A phenylalanine projects from a helix of mouse NudC domain-containing protein 2, beside a long loop rich in aromatic side chains. This is the target site for a 63-residue helical minibinder. All structures and binding effects described here are computed, and none is measured in a laboratory.

Target: SAPFEERSGVVPCGTPWGQWYQTLEEVFIEVQVPPGTRAQDIQCGLQSRHVALAVGGREILKGKLFDSTIADEGTWTLEDRKMVRIVLTKTKRDAANCWTSLLESEYAADPWVQDQMQRKLTLERFQKENPGFDFSGAEISGNYTKGGPDFSNLEK

Starting binder: QEEEIREIKKYIKNRDFPESLLKQFAELMDLIKKAGGNSSLEQFYINMIVIMIKNYEKMEKQQ

Predicted structure:
């Protein structure tokens, strides 16, 4: 049988209900729900600048998104009967438009997570443009090594 | 870091990089400017430029 694949390569921001994370083009919201939750128990409203989610009549999150999304492309699914996953498509999709919070007033990433998200998006942007380049020397974890890049070999 | 940036700009000016790569370097320079005060993030962007330079020149040498 095929091995179970993990959600590696994302920088999640933890919340009381689960987590959110982003790529250049999308925002993902993952909400843990009680066992036995069915799709009919889920009320999800997705608009360009607003999100609302209730499960079993209980409001989980609701508010104005950090930035605008393409409303027609927003989707949600109930995965493995234990998680609601919402996928939103950003309108501004370059590395400079990293979301620092999910909503304008809530679910901000702490400074370390914000820094890691920005690094991840930057790598994604330039790896995409330069598919033959080896970016393995870039540090995404926030543990920058002592001493900056070595330029001594570039002048020769 | 200001000295590193200056050295990178000089290096790029004295080489013949393709325009697409020059535009990417300019984007990273703008990100460095916007990161002002965050020394760790500034260094990350500088490192990205250096990695891209080394990769491009390695590929050119293998031609």
């Amino acid at each position: 049988s095929a091995p179970f694949e993990e959600r590696s390569g994302v920088v999640p921001c933890g919340t009381p209900w689960g987590q959110w994370y982003q790529t250049l083009e999308e925002v993902f919201i993952e909400v843990q729900v009680p066992p036995g939750t069915r799709a009919q128990d889920i009320q999800c409203g997705l608009q360009s600048r607003h999100v609302a989610l209730a499960v079993g009549g209980r409001e989980i999150l609701k508010g104005k998104l950090f930035d605008s999304t393409i409303a027609d492309e927003g989707t949600w699914t109930l995965e493995d009967r234990k998680m609601v996953r919402i996928v939103l498509t950003k309108t501004k999709r370059d590395a400079a438009n990293c979301w620092t919070s999910l909503l304008e007033s809530e679910y901000a990433a702490d400074p370390w997570v914000q820094d890691q998200m920005q690094r991840k998006l930057t790598l994604e942007r330039f790896q995409k443009e330069n598919p033959g380049f080896d970016f393995s020397g870039a540090e995404i974890s926030g543990n920058y090594t002592k001493g900056g890049p070595d330029f001594s070999n570039l002048e020769k | 870091q200001e000295e590193e940036i200056r050295e990178i700009k000089k290096y790029i000016k004295n080489r013949d990089f393709p325009e697409s790569l020059l535009k990417q370097f300019a984007e990273l320079m703008d990100l460095i400017k916007k990161a002002g005060g965050n020394s760790s993030l500034e260094q990350f962007y500088i490192n990205m430029i250096v990695i891209m330079i080394k990769n491009y020149e390695k590929m050119e040498k293998q031609q």

That phenylalanine is F126. Below, residues numbered up to 63 are the binder's, and higher numbers are the target's. Each step mutates the baseline, the best design so far.

## Step 1: L28M and F44Y

Q: L28 touches target F126, while F44 lies against R119, T122 and L123. What do methionine and tyrosine do here?

A: The design ranks worse. M28 still meets F126, while Y44 hydrogen-bonds to the R119 backbone and trades L123 for E139 and Y144. Either mutation could be responsible.

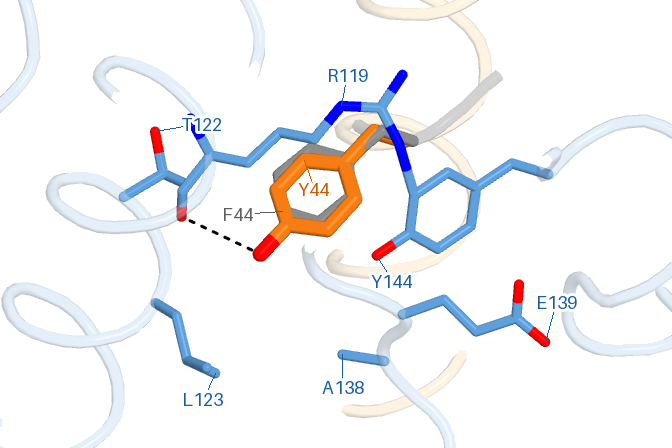
F44Y near R119, T122 and Y144, with the old side chain gray, the new one orange and target residues blue. Dashes in these pictures mark polar contacts in a single prediction; a bond that most other predictions lack is treated as absent in the text.

## Step 2: I8V and Y11L

Q: In the first helix, I8 touches F151, and Y11 meets E155 and hydrogen-bonds to the L154 backbone. What if both shrink?

A: Predicted affinity holds about level, and the baseline stays. Both new residues touch F151, perhaps offsetting the lost hydrogen bond.

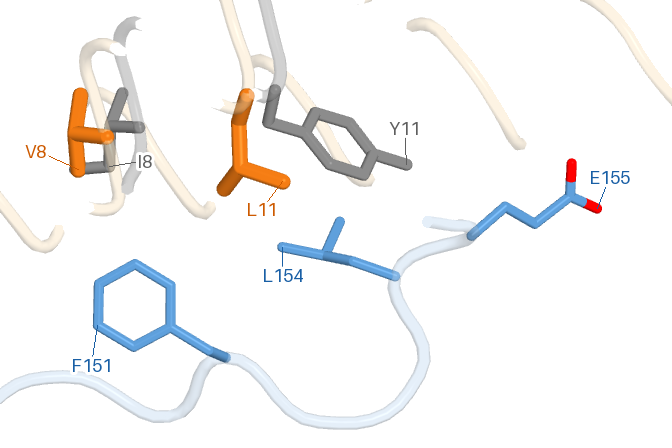
I8V and Y11L beside F151, L154 and E155.

## Step 3: R15H and L28Y

Q: Loop residue R15 hydrogen-bonds to the L154 backbone, and L28 rests on F126. How do rings fare here?

A: Predicted affinity decreases sharply. H15 has no steady target contact. Y28 keeps F126 and bonds to E129, but may be too bulky.

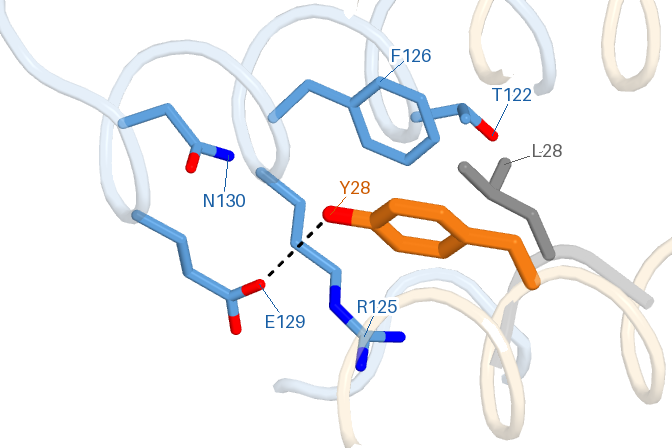
L28Y near R125, F126 and E129.

## Step 4: E7R and L41M

Q: E7 only grazes F151 and E155, while L41, in the third helix, touches Q118. What follows from a charge reversal and a longer side chain?

A: The pair is predicted to boost binding and enters the baseline. R7 lies against F151 and forms a salt bridge with E155, while M41 spans D115, Q118 and R119. Both charge pairing and broader packing may help.

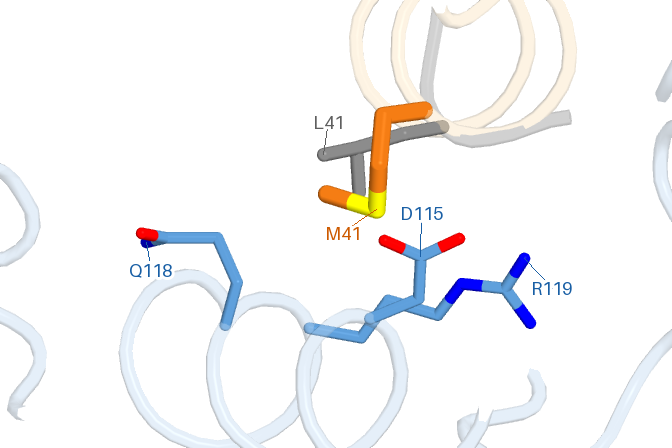
L41M beside D115, Q118 and R119.

## Step 5: Y11V and N55S

Q: Y11 bonds to the L154 backbone, and N55 touches F133 and bonds to the D134 backbone. How do smaller residues compare?

A: They rank slightly better and are carried forward. V11 touches L154 without the bond, while S55 keeps its own. Binder K54 gains a salt bridge with D150, which may contribute.

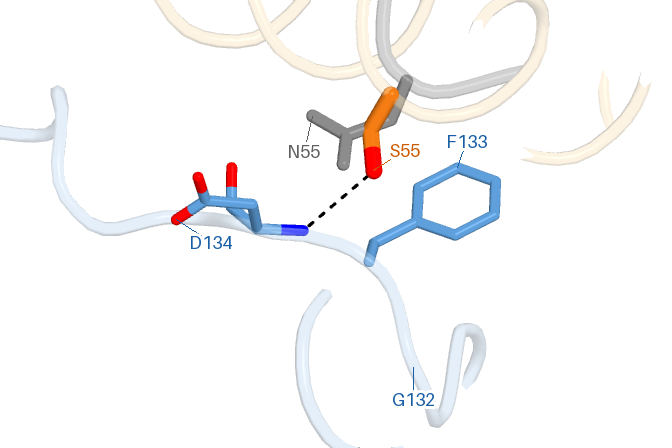
N55S beside G132, F133 and D134.

## Step 6: L28K and M59V

Q: L28 covers F126, and M59 covers F133. What happens with lysine and valine?

A: A much weaker binder is expected. K28 pairs with E129 but sits near positive R125, and V59 loses F133. Repulsion and lost packing are both plausible causes.

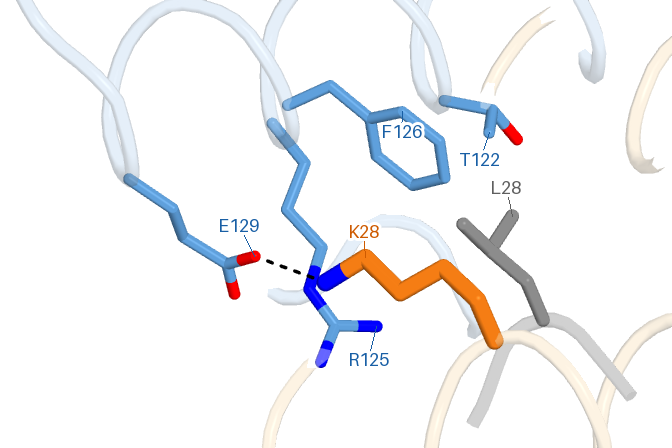
L28K among R125, F126 and E129.

## Step 7: R7N and S55R

Q: R7 touches F151 and pairs with E155, while S55 bonds to the D134 backbone. How does this exchange of polar residues fare?

A: Predicted affinity is lower. N7 loses F151 and the salt bridge, and R55 bonds to the G132 backbone instead of D134. Either change could matter.

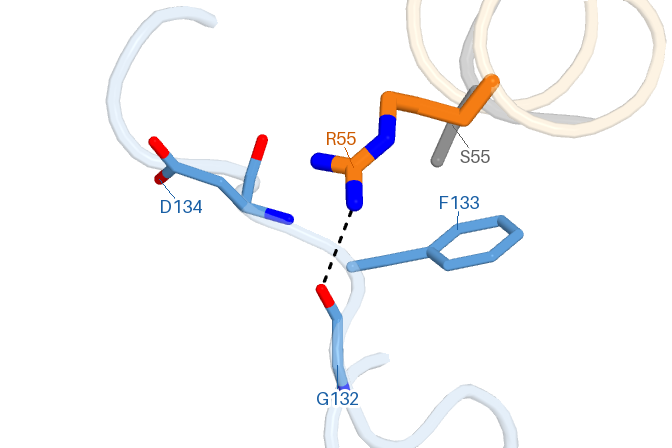
S55R near G132, F133 and D134.

## Step 8: L28I and S55M

Q: L28 meets F126, and S55 bonds to D134. What do a shifted branch and a nonpolar chain bring?

A: They are predicted to diminish binding. I28 retains F126. M55 lies against F133 and D134 without the hydrogen bond, a possible source of the decline.

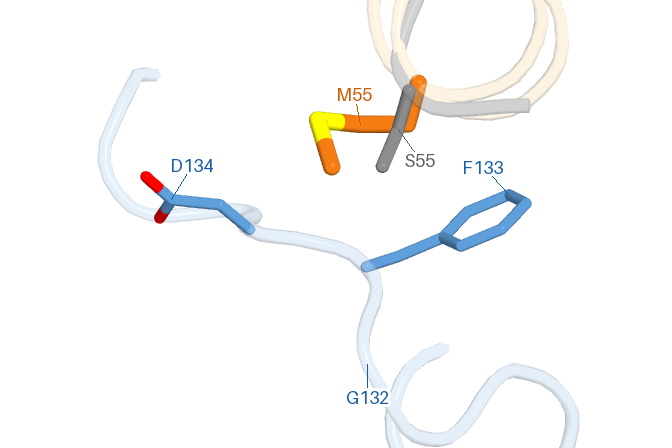
S55M beside G132, F133 and D134.

## Step 9: V11Y and E27D

Q: V11 touches L154, and E27 pairs with R125. What if tyrosine returns and the acid shortens?

A: The ranking hardly moves, so the baseline stands. Y11 reaches F151 and regains its L154 backbone bond, while D27 keeps the salt bridge. Both positions seem tolerant.

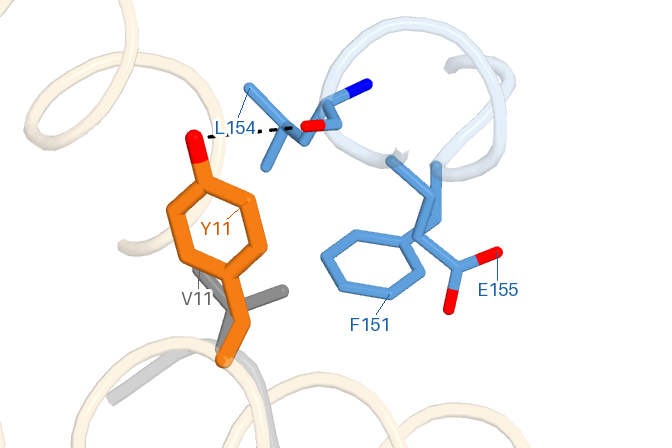
V11Y near F151, L154 and E155.

## Step 10: R7L and R15H

Q: R7 pairs with E155, and R15 bonds to the L154 backbone. What comes of replacing both arginines?

A: Predicted affinity is about the same, and neither mutation is kept. L7 touches F151, while H15 bonds to the K156 backbone, possibly compensating for the lost salt bridge. This tolerance of H15 hints that L28Y is the larger problem in step 3.

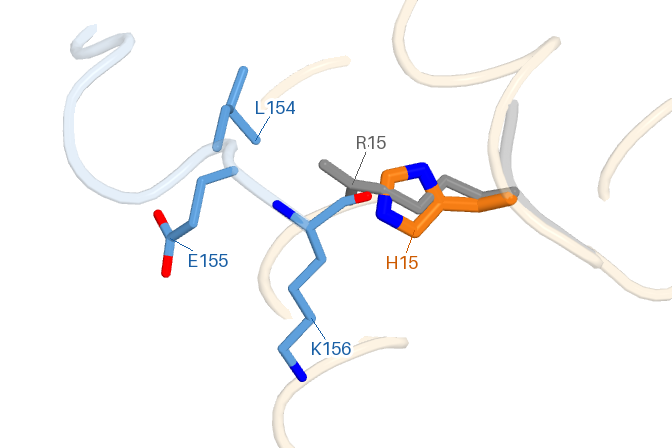
R15H beside L154, E155 and K156.

## Step 11: L21I and M48Y

Q: L21 touches F133, while M48 sits among L123, F126 and F135. How do isoleucine and tyrosine compare?

A: The design ranks far worse. I21 keeps F133, and Y48 adds T122, A138 and a bond to the L123 backbone. These contacts do not explain the drop, though a rigid ring may fit less comfortably than flexible methionine.

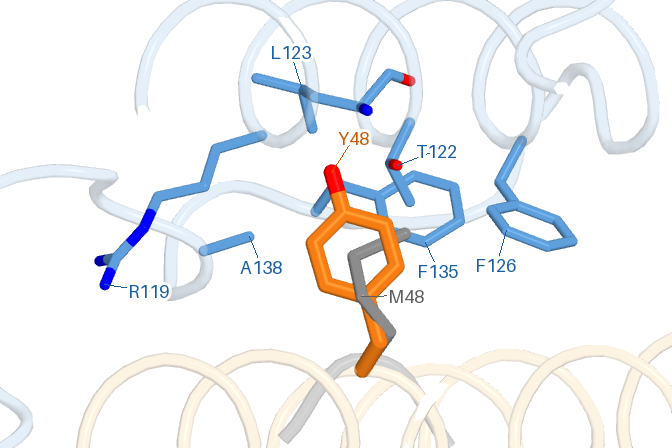
M48Y among L123, F126, F135 and A138.

## Step 12: R7M and R15N

Q: R7 meets F151 and E155, and R15 bonds to L154. What about methionine and asparagine?

A: Predicted binding is essentially unchanged, as is the baseline. M7 keeps F151, and N15 bonds to the E155 backbone. The salt bridge at position 7 again looks dispensable.

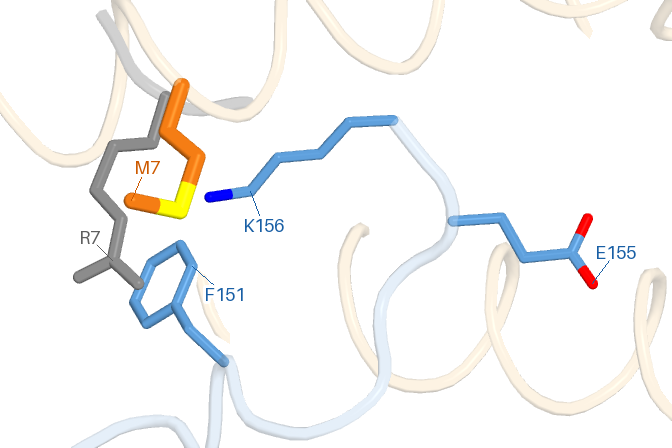
R7M near F151, E155 and K156.

## Step 13: S40E and Y45F

Q: S40 hydrogen-bonds to R119, and Y45 rests on T122. What follows from adding a charge at 40 and removing a hydroxyl at 45?

A: Predicted affinity decreases. E40 forms a salt bridge with R119 and F45 still touches T122, so the contacts offer no clear explanation.

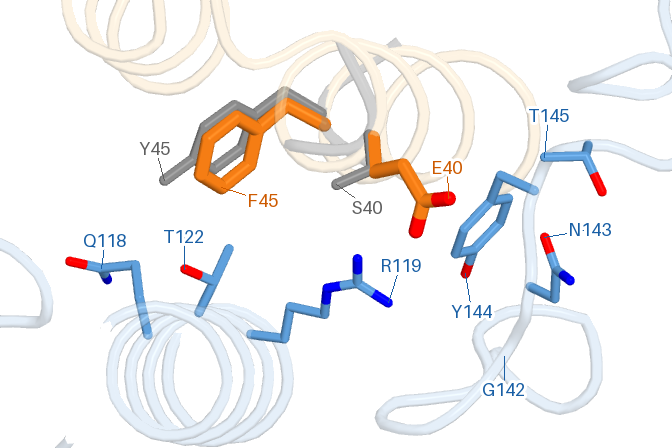
S40E and Y45F near Q118, R119, T122 and Y144.

## Step 14: Q24T and M52W

Q: Q24 touches F126 and E129 and bonds to N130, while M52 nestles among F126, F133 and F135. What if one shrinks and the other grows?

A: Predicted affinity is far lower. T24 keeps only F126, W52 loses that ring, and binder M48 loses F135. Tryptophan may disrupt the cluster, though the lost N130 bond could also count.

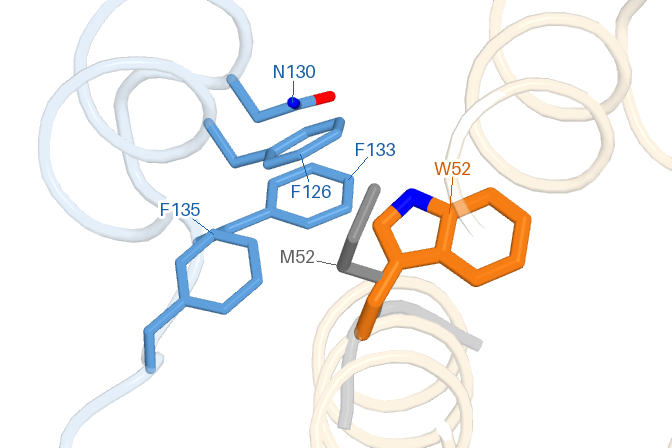
M52W among F126, N130, F133 and F135.

## Step 15: S40G and Q43M

Q: Early in the third helix, S40 bonds to R119 and Q43 touches Y144. How do glycine and methionine fare?

A: This is expected to be a slightly stronger binder, and it becomes the baseline. G40 scarcely reaches the target, but M43 extends across Y144, G148 and P149. That nonpolar packing may outweigh the lost bond.

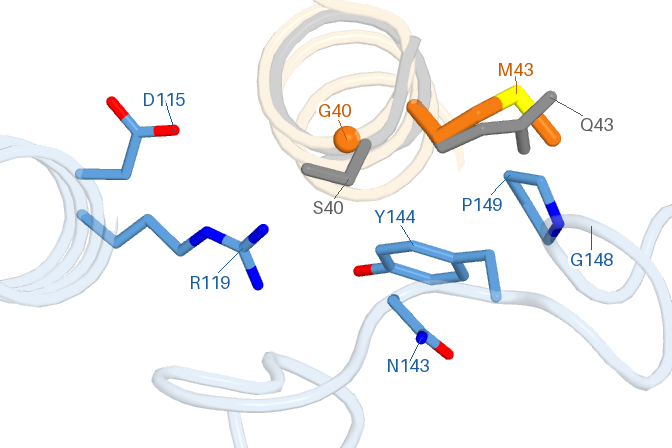
S40G and Q43M near R119, Y144, G148 and P149.

## Step 16: E4F and K54N

Q: E4 touches F151, while K54 pairs with D150 and bonds to the D150 and S152 backbones. What if both lose their charge?

A: The design ranks about level and is not kept. F4 spreads over G148, P149 and F151, while N54 retains only a contact with L154. Gains and losses may cancel.

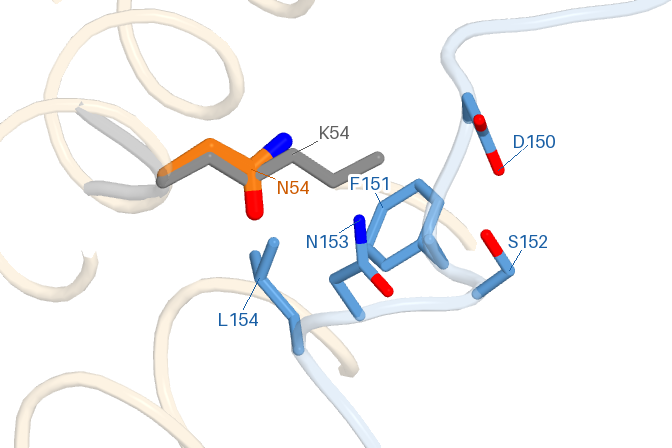
K54N beside D150, S152 and L154.

## Step 17: I46W and S55F

Q: I46 rests on P149, and S55 bonds to D134. What do aromatic side chains do here?

A: They are predicted to diminish binding. W46 only brushes P149, and F55 covers G132, F133 and D134 without the backbone bond. Either loss may be to blame.

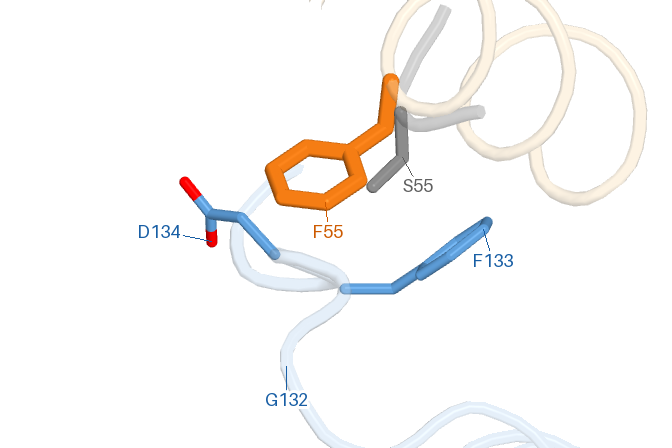
S55F beside G132, F133 and D134.

## Step 18: M52V and S55V

Q: M52 reaches F126, F133 and F135, and S55 bonds to D134. What if both become valine?

A: The variant ranks worse. V52 reaches only F135, apparently too short to span the cluster. V55 touches F133 but lacks a hydroxyl for D134.

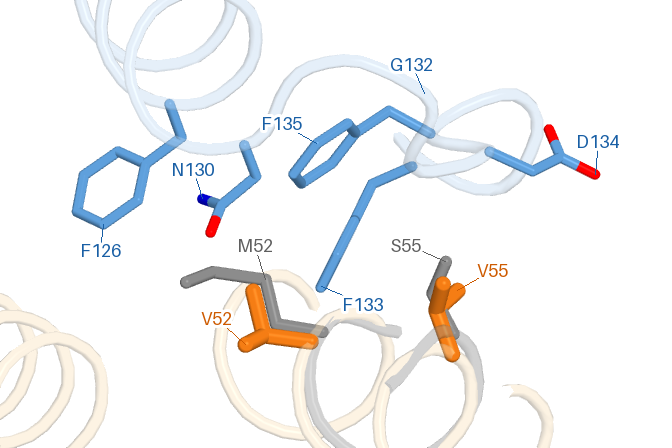
M52V and S55V near F126, F133, D134 and F135.

## Step 19: I8K and M48V

Q: I8 touches F151, and M48 meets L123, F126 and F135. How do lysine and valine compare?

A: Predicted affinity decreases. K8 keeps F151, though binder E4 and R7 lose it, and V48 hardly reaches methionine's partners. Looser packing at either site is a likely cause.

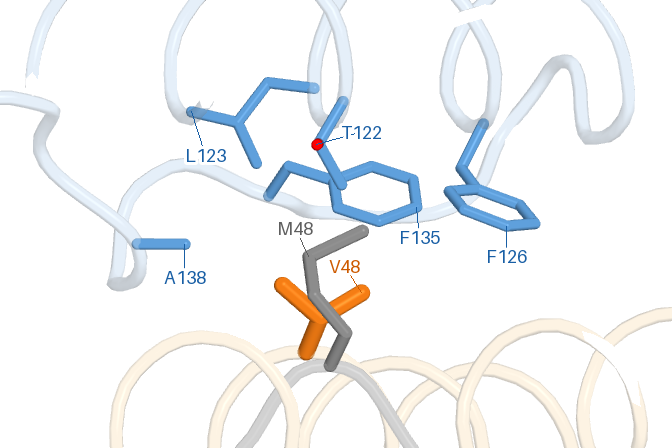
M48V near L123, F126 and F135.

## The final design

The best design comes from step 15 and ranks far better than the start. It carries E7R, Y11V, S40G, L41M, Q43M and N55S.

Final binder: QEEEIRRIKKVIKNRDFPESLLKQFAELMDLIKKAGGNSGMEMFYINMIVIMIKSYEKMEKQQ

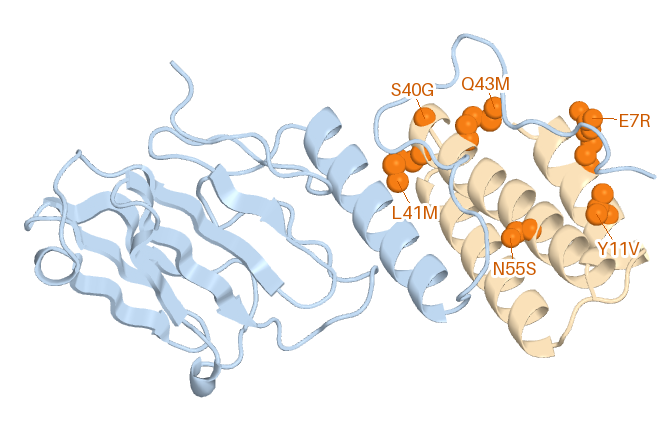
The final complex, with the target pale blue, the binder pale orange and side chains that differ from the start as orange spheres.

## What this target wants

The predictions favor a largely nonpolar third helix, with flexible methionines at 48 and 52 against the target's F126, F133 and F135 cluster, and leucine at 28 alongside. At 55 they favor a small polar side chain that bonds to the D134 backbone. Because every step pairs mutations, these individual preferences are inferences.

Around this core, the favored design has M41 along D115 to R119, F44 against R119 and T122, and M43 between Y144 and P149. Position 7 appears to suit a side chain that reaches F151, whether arginine, leucine or methionine, while 11 and 15 are more forgiving.

The predictions argue against large rings or short valines at 48 and 52, replacing L28, and bulky or nonpolar residues at 55. An added salt bridge or hydrogen bond does not by itself ensure higher predicted affinity.